Pairing a minibinder with the exposed strands of inositol-1-monophosphatase

An exposed strand edge poses a double chemical problem: its backbone needs precisely placed hydrogen-bond partners, while the hydrophobic side chains around it need covering without being crowded. This site on inositol-1-monophosphatase offered two such edges, flanked by aromatic residues. All the structures here were generated by a model, and the effects on binding were computed from them rather than measured.

Target sequence: MHPMLNIAVKAARRSGTVLNRFSLDLERVNISRQSIRGYADEAYRVAEESAIDVISRAYPDHIISMDGNFVDLNAHKGFLWIVCPIDGLVNFAYGFPFYAVSIVLIQNGRVLQSVVYDPVRNELFTSRRGSGSFLNNRRIRVSGHIVFSDALIGDGFDYINNNDFLCKKSTIGCLSTRKIGSVTLGLAYVACGRLDGFYGNGIDRNHLAAGSILVSEAGGLITDFYGDQRWLESKE

Starting minibinder, 76 residues: MVEEAVKAIKELIEKYNPALFILANSLDTMLSLSFAENPEAFKELRKVQKKFLDGLSEEERAEVAKRILEFLKERS

Predicted complex (target, then binder):
């Protein structure tokens, strides 16, 4: 395993341990919804610091960007790390067990590697450009399923969810869709064949970067009819 | 035939200008999702899939997908 990928895995596992500890305490405390948001925000902060500590100790001159910041990939030469300690923060806060840690490494404006760690299931998704995609160190590929009427599809809409349109029987009516609430897990599931596709609009670029390399290195297709073509170019 | 499939798909994309971000296991899923919100476009896509894609090998479908993705990069 490449040294920088090893460090990303270590960072992701450290954050995942933090999330597991907070999740146990959240279940015990039985707190109000107002307190839940504050508790989830604290878990986020502690998990983020844990990952940054691992990366910065190993690579003190690399740049680390936190999730939620706009990232201009062309503004950084050399190595840029993007840390998302909880993709699926609302799910985490409510104890709904679909959330993940993601860590992306970008070199010269191009996505070089990704780690997506599901601490609930202890599932580690990794990819490095040119090396393929892996789940718990086993190579993965997208599904071979091509019959769209039987497909299982992830739903990534945040603002506009046209369930009536997607439920139309002449178009999508017999499709099974899943709105998981974690974009990076949805994309990781396409990469390992648990989902046959994933669609949406307004997807966070950082979550997209983490999941896109997993899908492409697993043999999947990525398209963005209105998106930033620099992401697509970086896949090469 | 790959050339005919690529041409037909490009024409649909130009006509309907689909607006979704998609990650998919296959060309067929990618296209189906791309046009799923427009029933007229989806109906036309189904005709194109039936006429031009259903008879293609996996290798031919991969070449179609590659050329469509290249086309989309050029449109940005």

The starting design was the first baseline, the best design so far against which a mutant was compared. Its residues 21 to 24 formed a short strand, hydrogen-bonded to target Phe198 and Gly200 on one side and Leu221 and Thr223 on the other. Its second helix covered target Phe148, and its fourth lay over target Leu221, Thr223 and Phe225. All replacements below were in the binder.

With Glu37Tyr, predicted affinity fell sharply. Glu37, in the loop after the second helix, had rested against target Phe165. An aromatic ring might seem a natural partner for phenylalanine, but the mutant could not be placed reliably on the target, so poor accommodation of the ring is only a possible explanation.

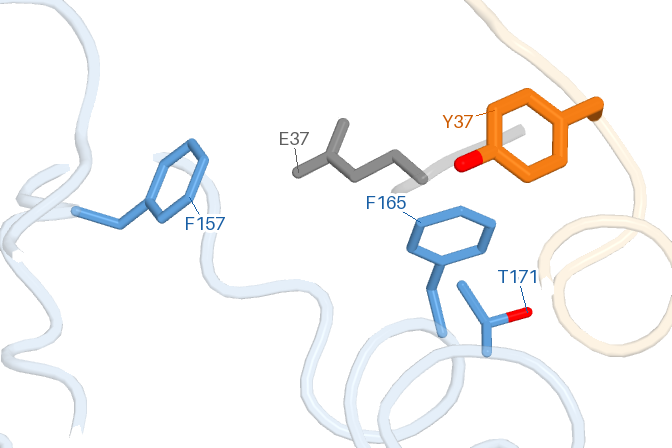
Glu37Tyr laid onto the baseline's pose, with the old side chain in gray, the new one in orange and target Phe157, Phe165 and Thr171 in blue. In every panel, a dashed line is a polar contact in that particular model; the text goes by what most predictions agree on, which may be fewer bonds.

Ser32Tyr was expected to be a weaker binder. Ser32 sat in the second helix against target Phe148, which binder Thr29, Leu33 and Phe42 also touched. No dependable binding arrangement emerged with tyrosine, perhaps because that ring was already closely surrounded.

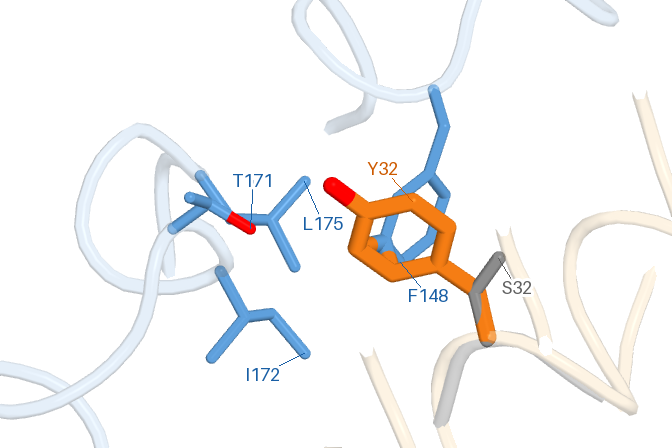
Ser32Tyr with target Phe148, Thr171, Ile172 and Leu175.

Computed binding also went down for Leu20Tyr/Ser32Tyr/Ser76Asn. Leu20, just before the strand, had contacted target Phe157, Ser32 had met Phe148, and the terminal Ser76 had only grazed target Gln229. The new contacts were uncertain. Ser32Tyr had been unfavorable alone, so this result said little about its companions.

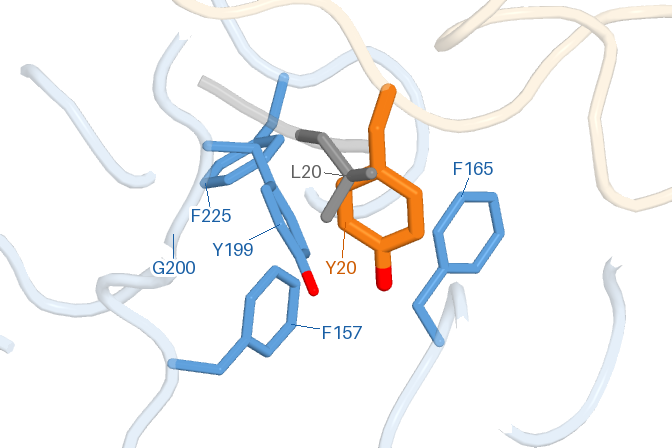
A close-up of Leu20Tyr and target Phe157, Phe165, Tyr199 and Phe225.

Leu27Arg brought a large predicted loss. Leu27, in the second helix, had made only glancing contact with target Leu221, and the mutant had no well-defined position on the target. Such a minor contact does not explain the size of the loss, although a long, charged side chain might have disturbed nearby hydrophobic packing.

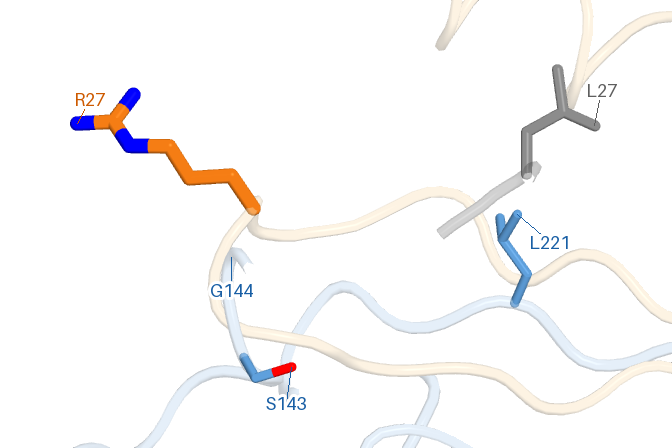
Leu27Arg superimposed on the baseline's pose, with target Ser143, Gly144 and Leu221.

Ala24Leu/Glu37Arg/Leu69Ile was predicted to be very damaging. Ala24 had paired through its backbone with target Leu221, Glu37 had touched target Phe165, and Leu69 in the fourth helix had leaned on target Thr223. The modelled complex became unreliable. Crowding at the end of the strand was plausible, but the three effects could not be separated.

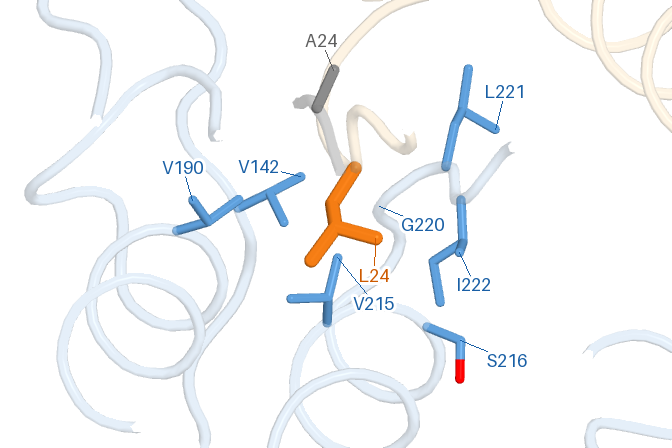
Ala24Leu overlaid on the baseline's pose, with target Val142, Val190, Val215 and Leu221.

For Ser32Met, predicted affinity fell. Methionine is flexible and often sits well against aromatic rings, yet the serine's contact with target Phe148 gave way to no trustworthy arrangement. Together with the tyrosine result, this suggested that position 32 suited a small side chain.

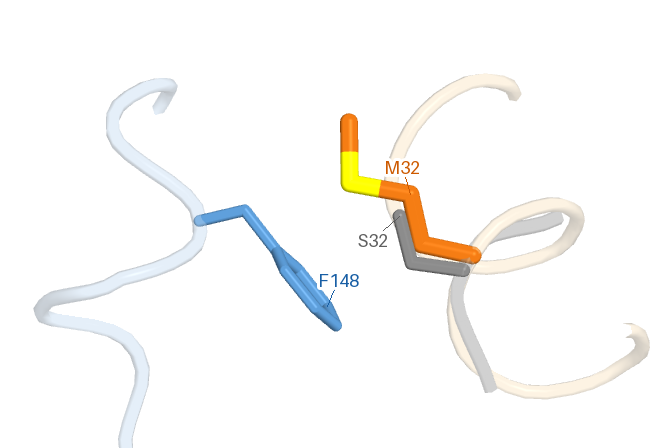
Ser32Met shown with target Phe148.

Ala65Ser gave a predicted loss. The methyl group of Ala65, in the fourth helix, had lain against target Leu221. The serine's contacts could not be established, but a hydroxyl facing leucine would probably give up water without finding a hydrogen-bond partner in return.

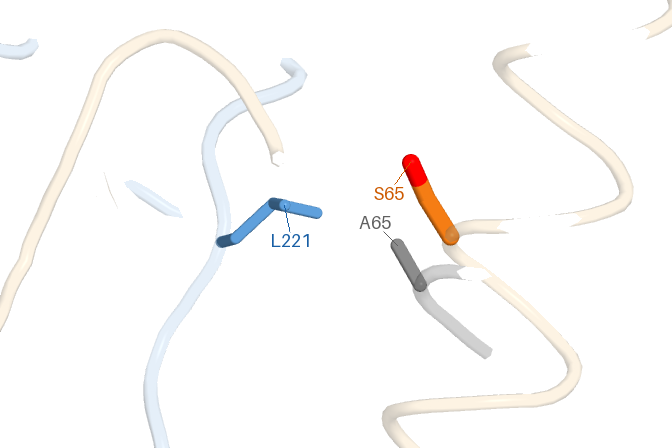
A close view of Ala65Ser and target Leu221.

Thr29Val/Ala36Leu/Glu37Asp left computed binding about the same. Val29 kept the second helix's contact with target Phe148. In the following loop, Leu36 reached target Phe148 and Leu166 as well as Ile172, which alanine had already touched, while the shorter Asp37 left target Phe165 and merely brushed Lys168. Elsewhere, binder Asp28 and Phe42 picked up target Ile146 and Ile172 respectively, and binder Leu69 moved from target Thr223 to Leu221. Gains and losses may have cancelled, and the replacements were not kept.

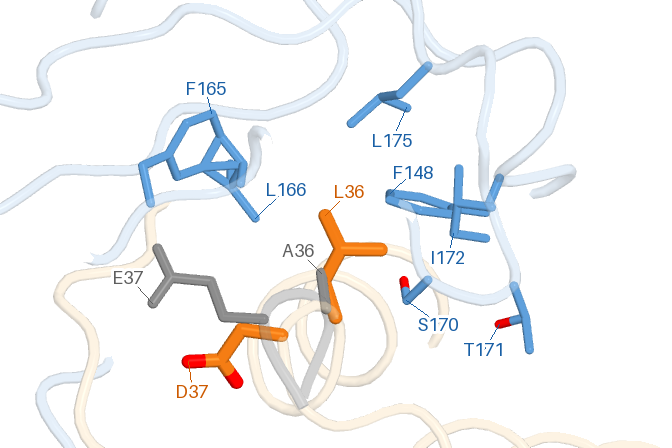
Ala36Leu and Glu37Asp with target Phe148, Phe165, Leu166 and Ile172.

The Ala24Lys mutant was expected to be a much weaker binder. Alanine had held the end of the strand against the backbone of target Leu221, and with lysine no convincing complex was obtained. Lysine can make the same backbone hydrogen bonds, so the likely difficulty was fitting its long, charged side chain there.

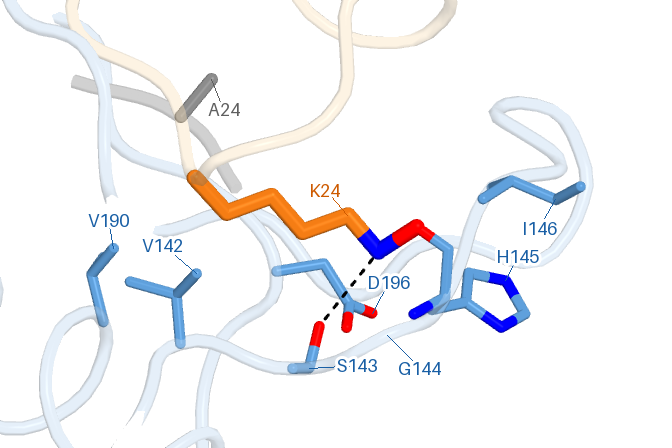
Ala24Lys with target residues Val142 to Ile146, Val190 and Asp196.

Leu23Val was predicted to be tolerated, with little change either way. This strand residue kept its backbone bond to target Phe198 and its contacts with Leu187, Val215 and Ile222, exchanging target Ser212 for Val190. The hydrophobic pocket apparently did not need the full length of leucine. The baseline stayed as it was.

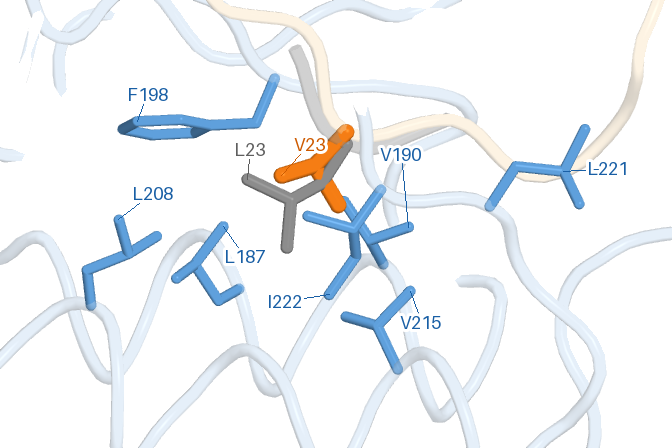
Leu23Val among target Leu187, Val190, Phe198, Val215 and Ile222.

Computed binding went down with Pro18Ile. Pro18, in the loop leading into the strand, had rested on target Phe225, whereas the mutant's placement was uncertain. Isoleucine is also nonpolar, so proline's shape or its restraint of the backbone may have been what mattered.

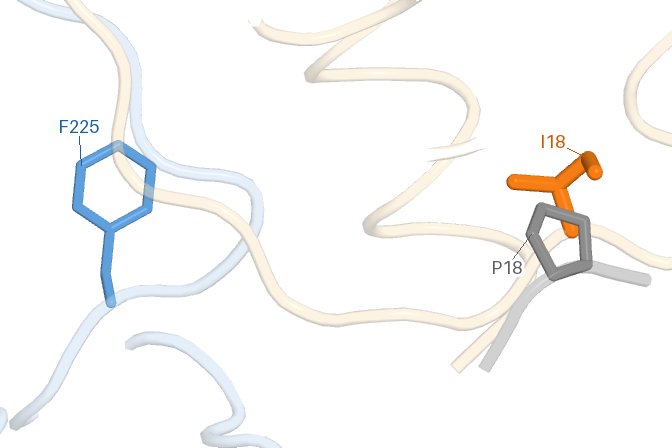
Pro18Ile drawn with target Phe225.

Asn25Glu caused a steep fall in predicted affinity. Just past the strand, Asn25 had hydrogen-bonded to the backbones of target Ser143 and His145 and to the Ser143 side chain. It had also nestled against target Val142 and Asp196, pairing backbones with the latter. The mutant gave no reliable complex. Glutamate lacks asparagine's side-chain hydrogen-bond donor and would bring negative charge beside Asp196, and either could account for the loss.

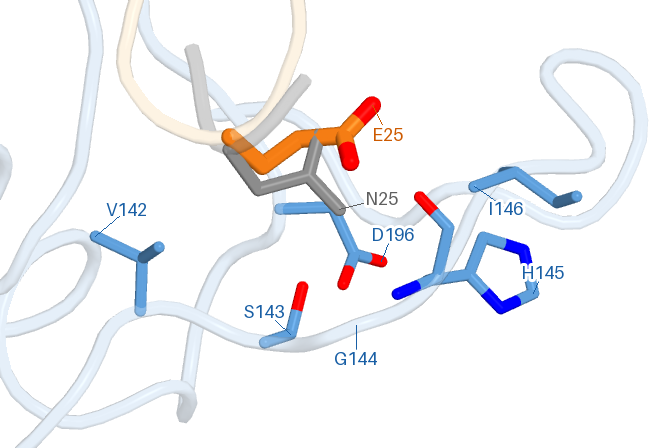
A close-up of Asn25Glu and target Val142, Ser143, His145 and Asp196.

Leu23Ala was expected to be a stronger binder. Alanine retained the backbone bond to target Phe198 and the contact with Val215, but gave up Leu187, Ser212 and Ile222. The binder shifted, and its Phe21, Leu69 and Leu72 lost contact with target Asp224, Thr223 and Phe225 respectively. These losses do not explain a gain, though a methyl group may have let the strand settle in a way that neither leucine nor valine allowed. This mutant became the baseline.

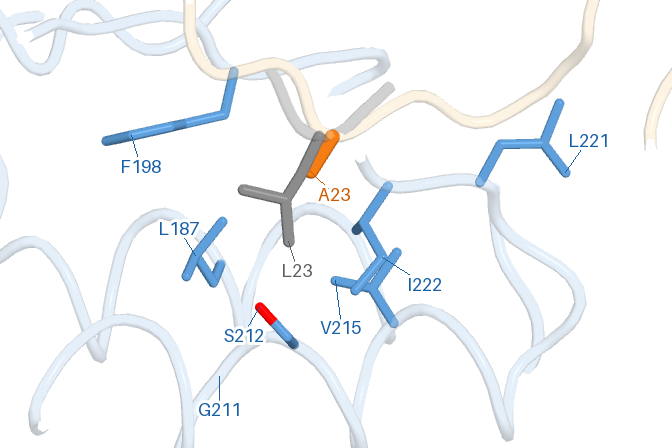
Leu23Ala with target Leu187, Phe198, Ser212, Val215 and Ile222.

On that background, Ala24Asn produced a large predicted loss. The backbone bond to target Leu221 survived, the binder shifted again, and its Leu72 regained target Phe225, so the contacts offered no clear cause. As with lysine, and the mutant containing leucine here, the position may have had too little room for anything larger than alanine. Ala24 stayed.

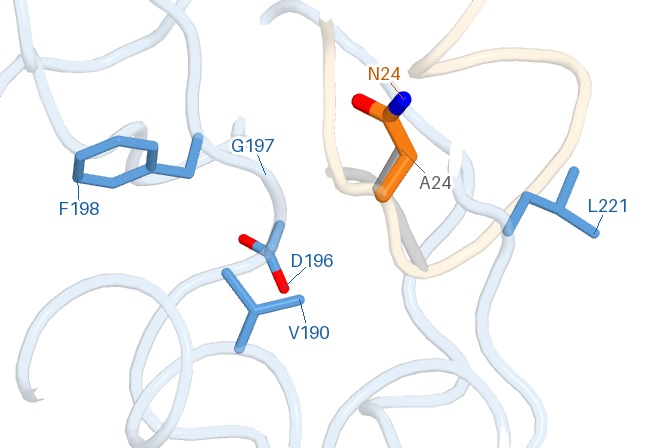
Ala24Asn shown with target Val190, Asp196, Phe198 and Leu221.

Predicted affinity rose with Leu20Val/Ile22Val/Lys73Arg. In the baseline, Leu20 had only skimmed target Gly200 and Thr223, whereas Val20 sat against the rings of target Phe157 and Phe225. Val22, a branched residue well suited to strands, preserved the backbone pairing with target Thr223. In the fourth helix, Lys73 had scarcely reached target Asp224, but Arg73 contacted target Gln229 and formed a salt bridge with Glu233. Binder Pro18, Leu33 and Glu37 also gained contacts with target Phe225, Tyr199 and Phe157 respectively. Both packing and charge pairing could have helped, and all three replacements entered the baseline with their separate effects unknown.

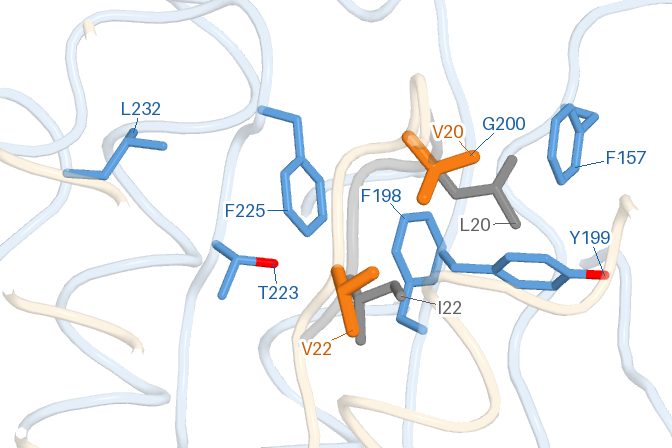
Leu20Val and Ile22Val with target Phe157, Tyr199, Gly200, Thr223 and Phe225.

Ser34Leu was predicted to be advantageous. Ser34, in the second helix, had lightly touched target Thr223 and Phe225, and leucine made no persistent target contact. Binder Val22 gained a further hydrogen bond from its backbone to target Thr223 and binder Leu69 reached target Leu221, while binder Pro18 and Arg73 lost their packing with target Phe225 and Gln229. The benefit was presumably indirect, perhaps through leucine's greater preference for helices or better packing within the binder. The replacement was kept.

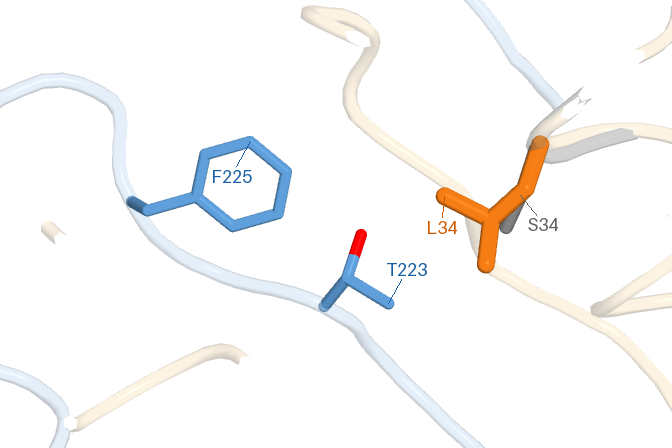
A close view of Ser34Leu and target Thr223 and Phe225.

The best design overall was therefore Leu20Val/Ile22Val/Leu23Ala/Ser34Leu/Lys73Arg. Its interface was modelled with confidence, and it was expected to be a much stronger binder than the start.

Final sequence: MVEEAVKAIKELIEKYNPAVFVAANSLDTMLSLLFAENPEAFKELRKVQKKFLDGLSEEERAEVAKRILEFLRERS

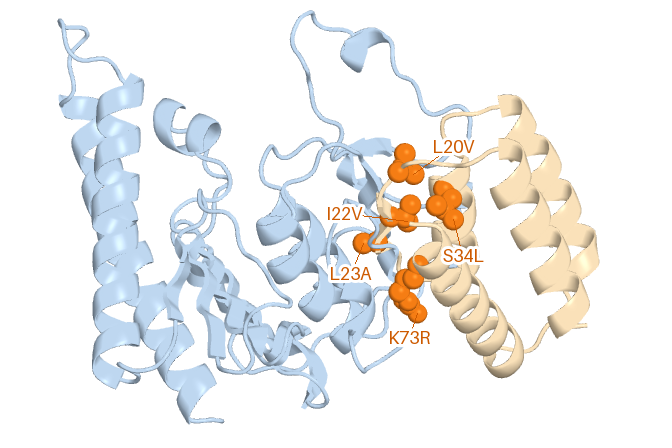
The whole final complex, with the target pale blue, the binder pale orange and the side chains that differ from the start as orange spheres.

Taken together, the predictions favored a binder strand at positions 21 to 24 that paired with both target edges. Phe21 supplied the large hydrophobic side chain, against target Leu187, Phe198, Ile203 and Leu208, while alanine did best at 23 and 24. Valines at 20 and 22 and arginine at 73 were favored as a group. Just beyond the strand, the preference was for the neutral amide of Asn25, able to donate hydrogen bonds to the target loop around Ser143.

Around that core, the predictions favored covering target Phe148 with binder Thr29, a small Ser32 and Leu33, and covering target Leu221 and Thr223 with the binder's nonpolar Met30, Ala65, Leu69 and Leu72. They also favored proline at 18 and leucine at 34, and of the residues tried at 37, only the acidic ones fared well. They argued against bulk at 24 or 32, glutamate at 25, arginine at 27, tyrosine at 37 and a hydroxyl at 65. At this site, a close fit along the backbone appeared to count for more than larger side chains.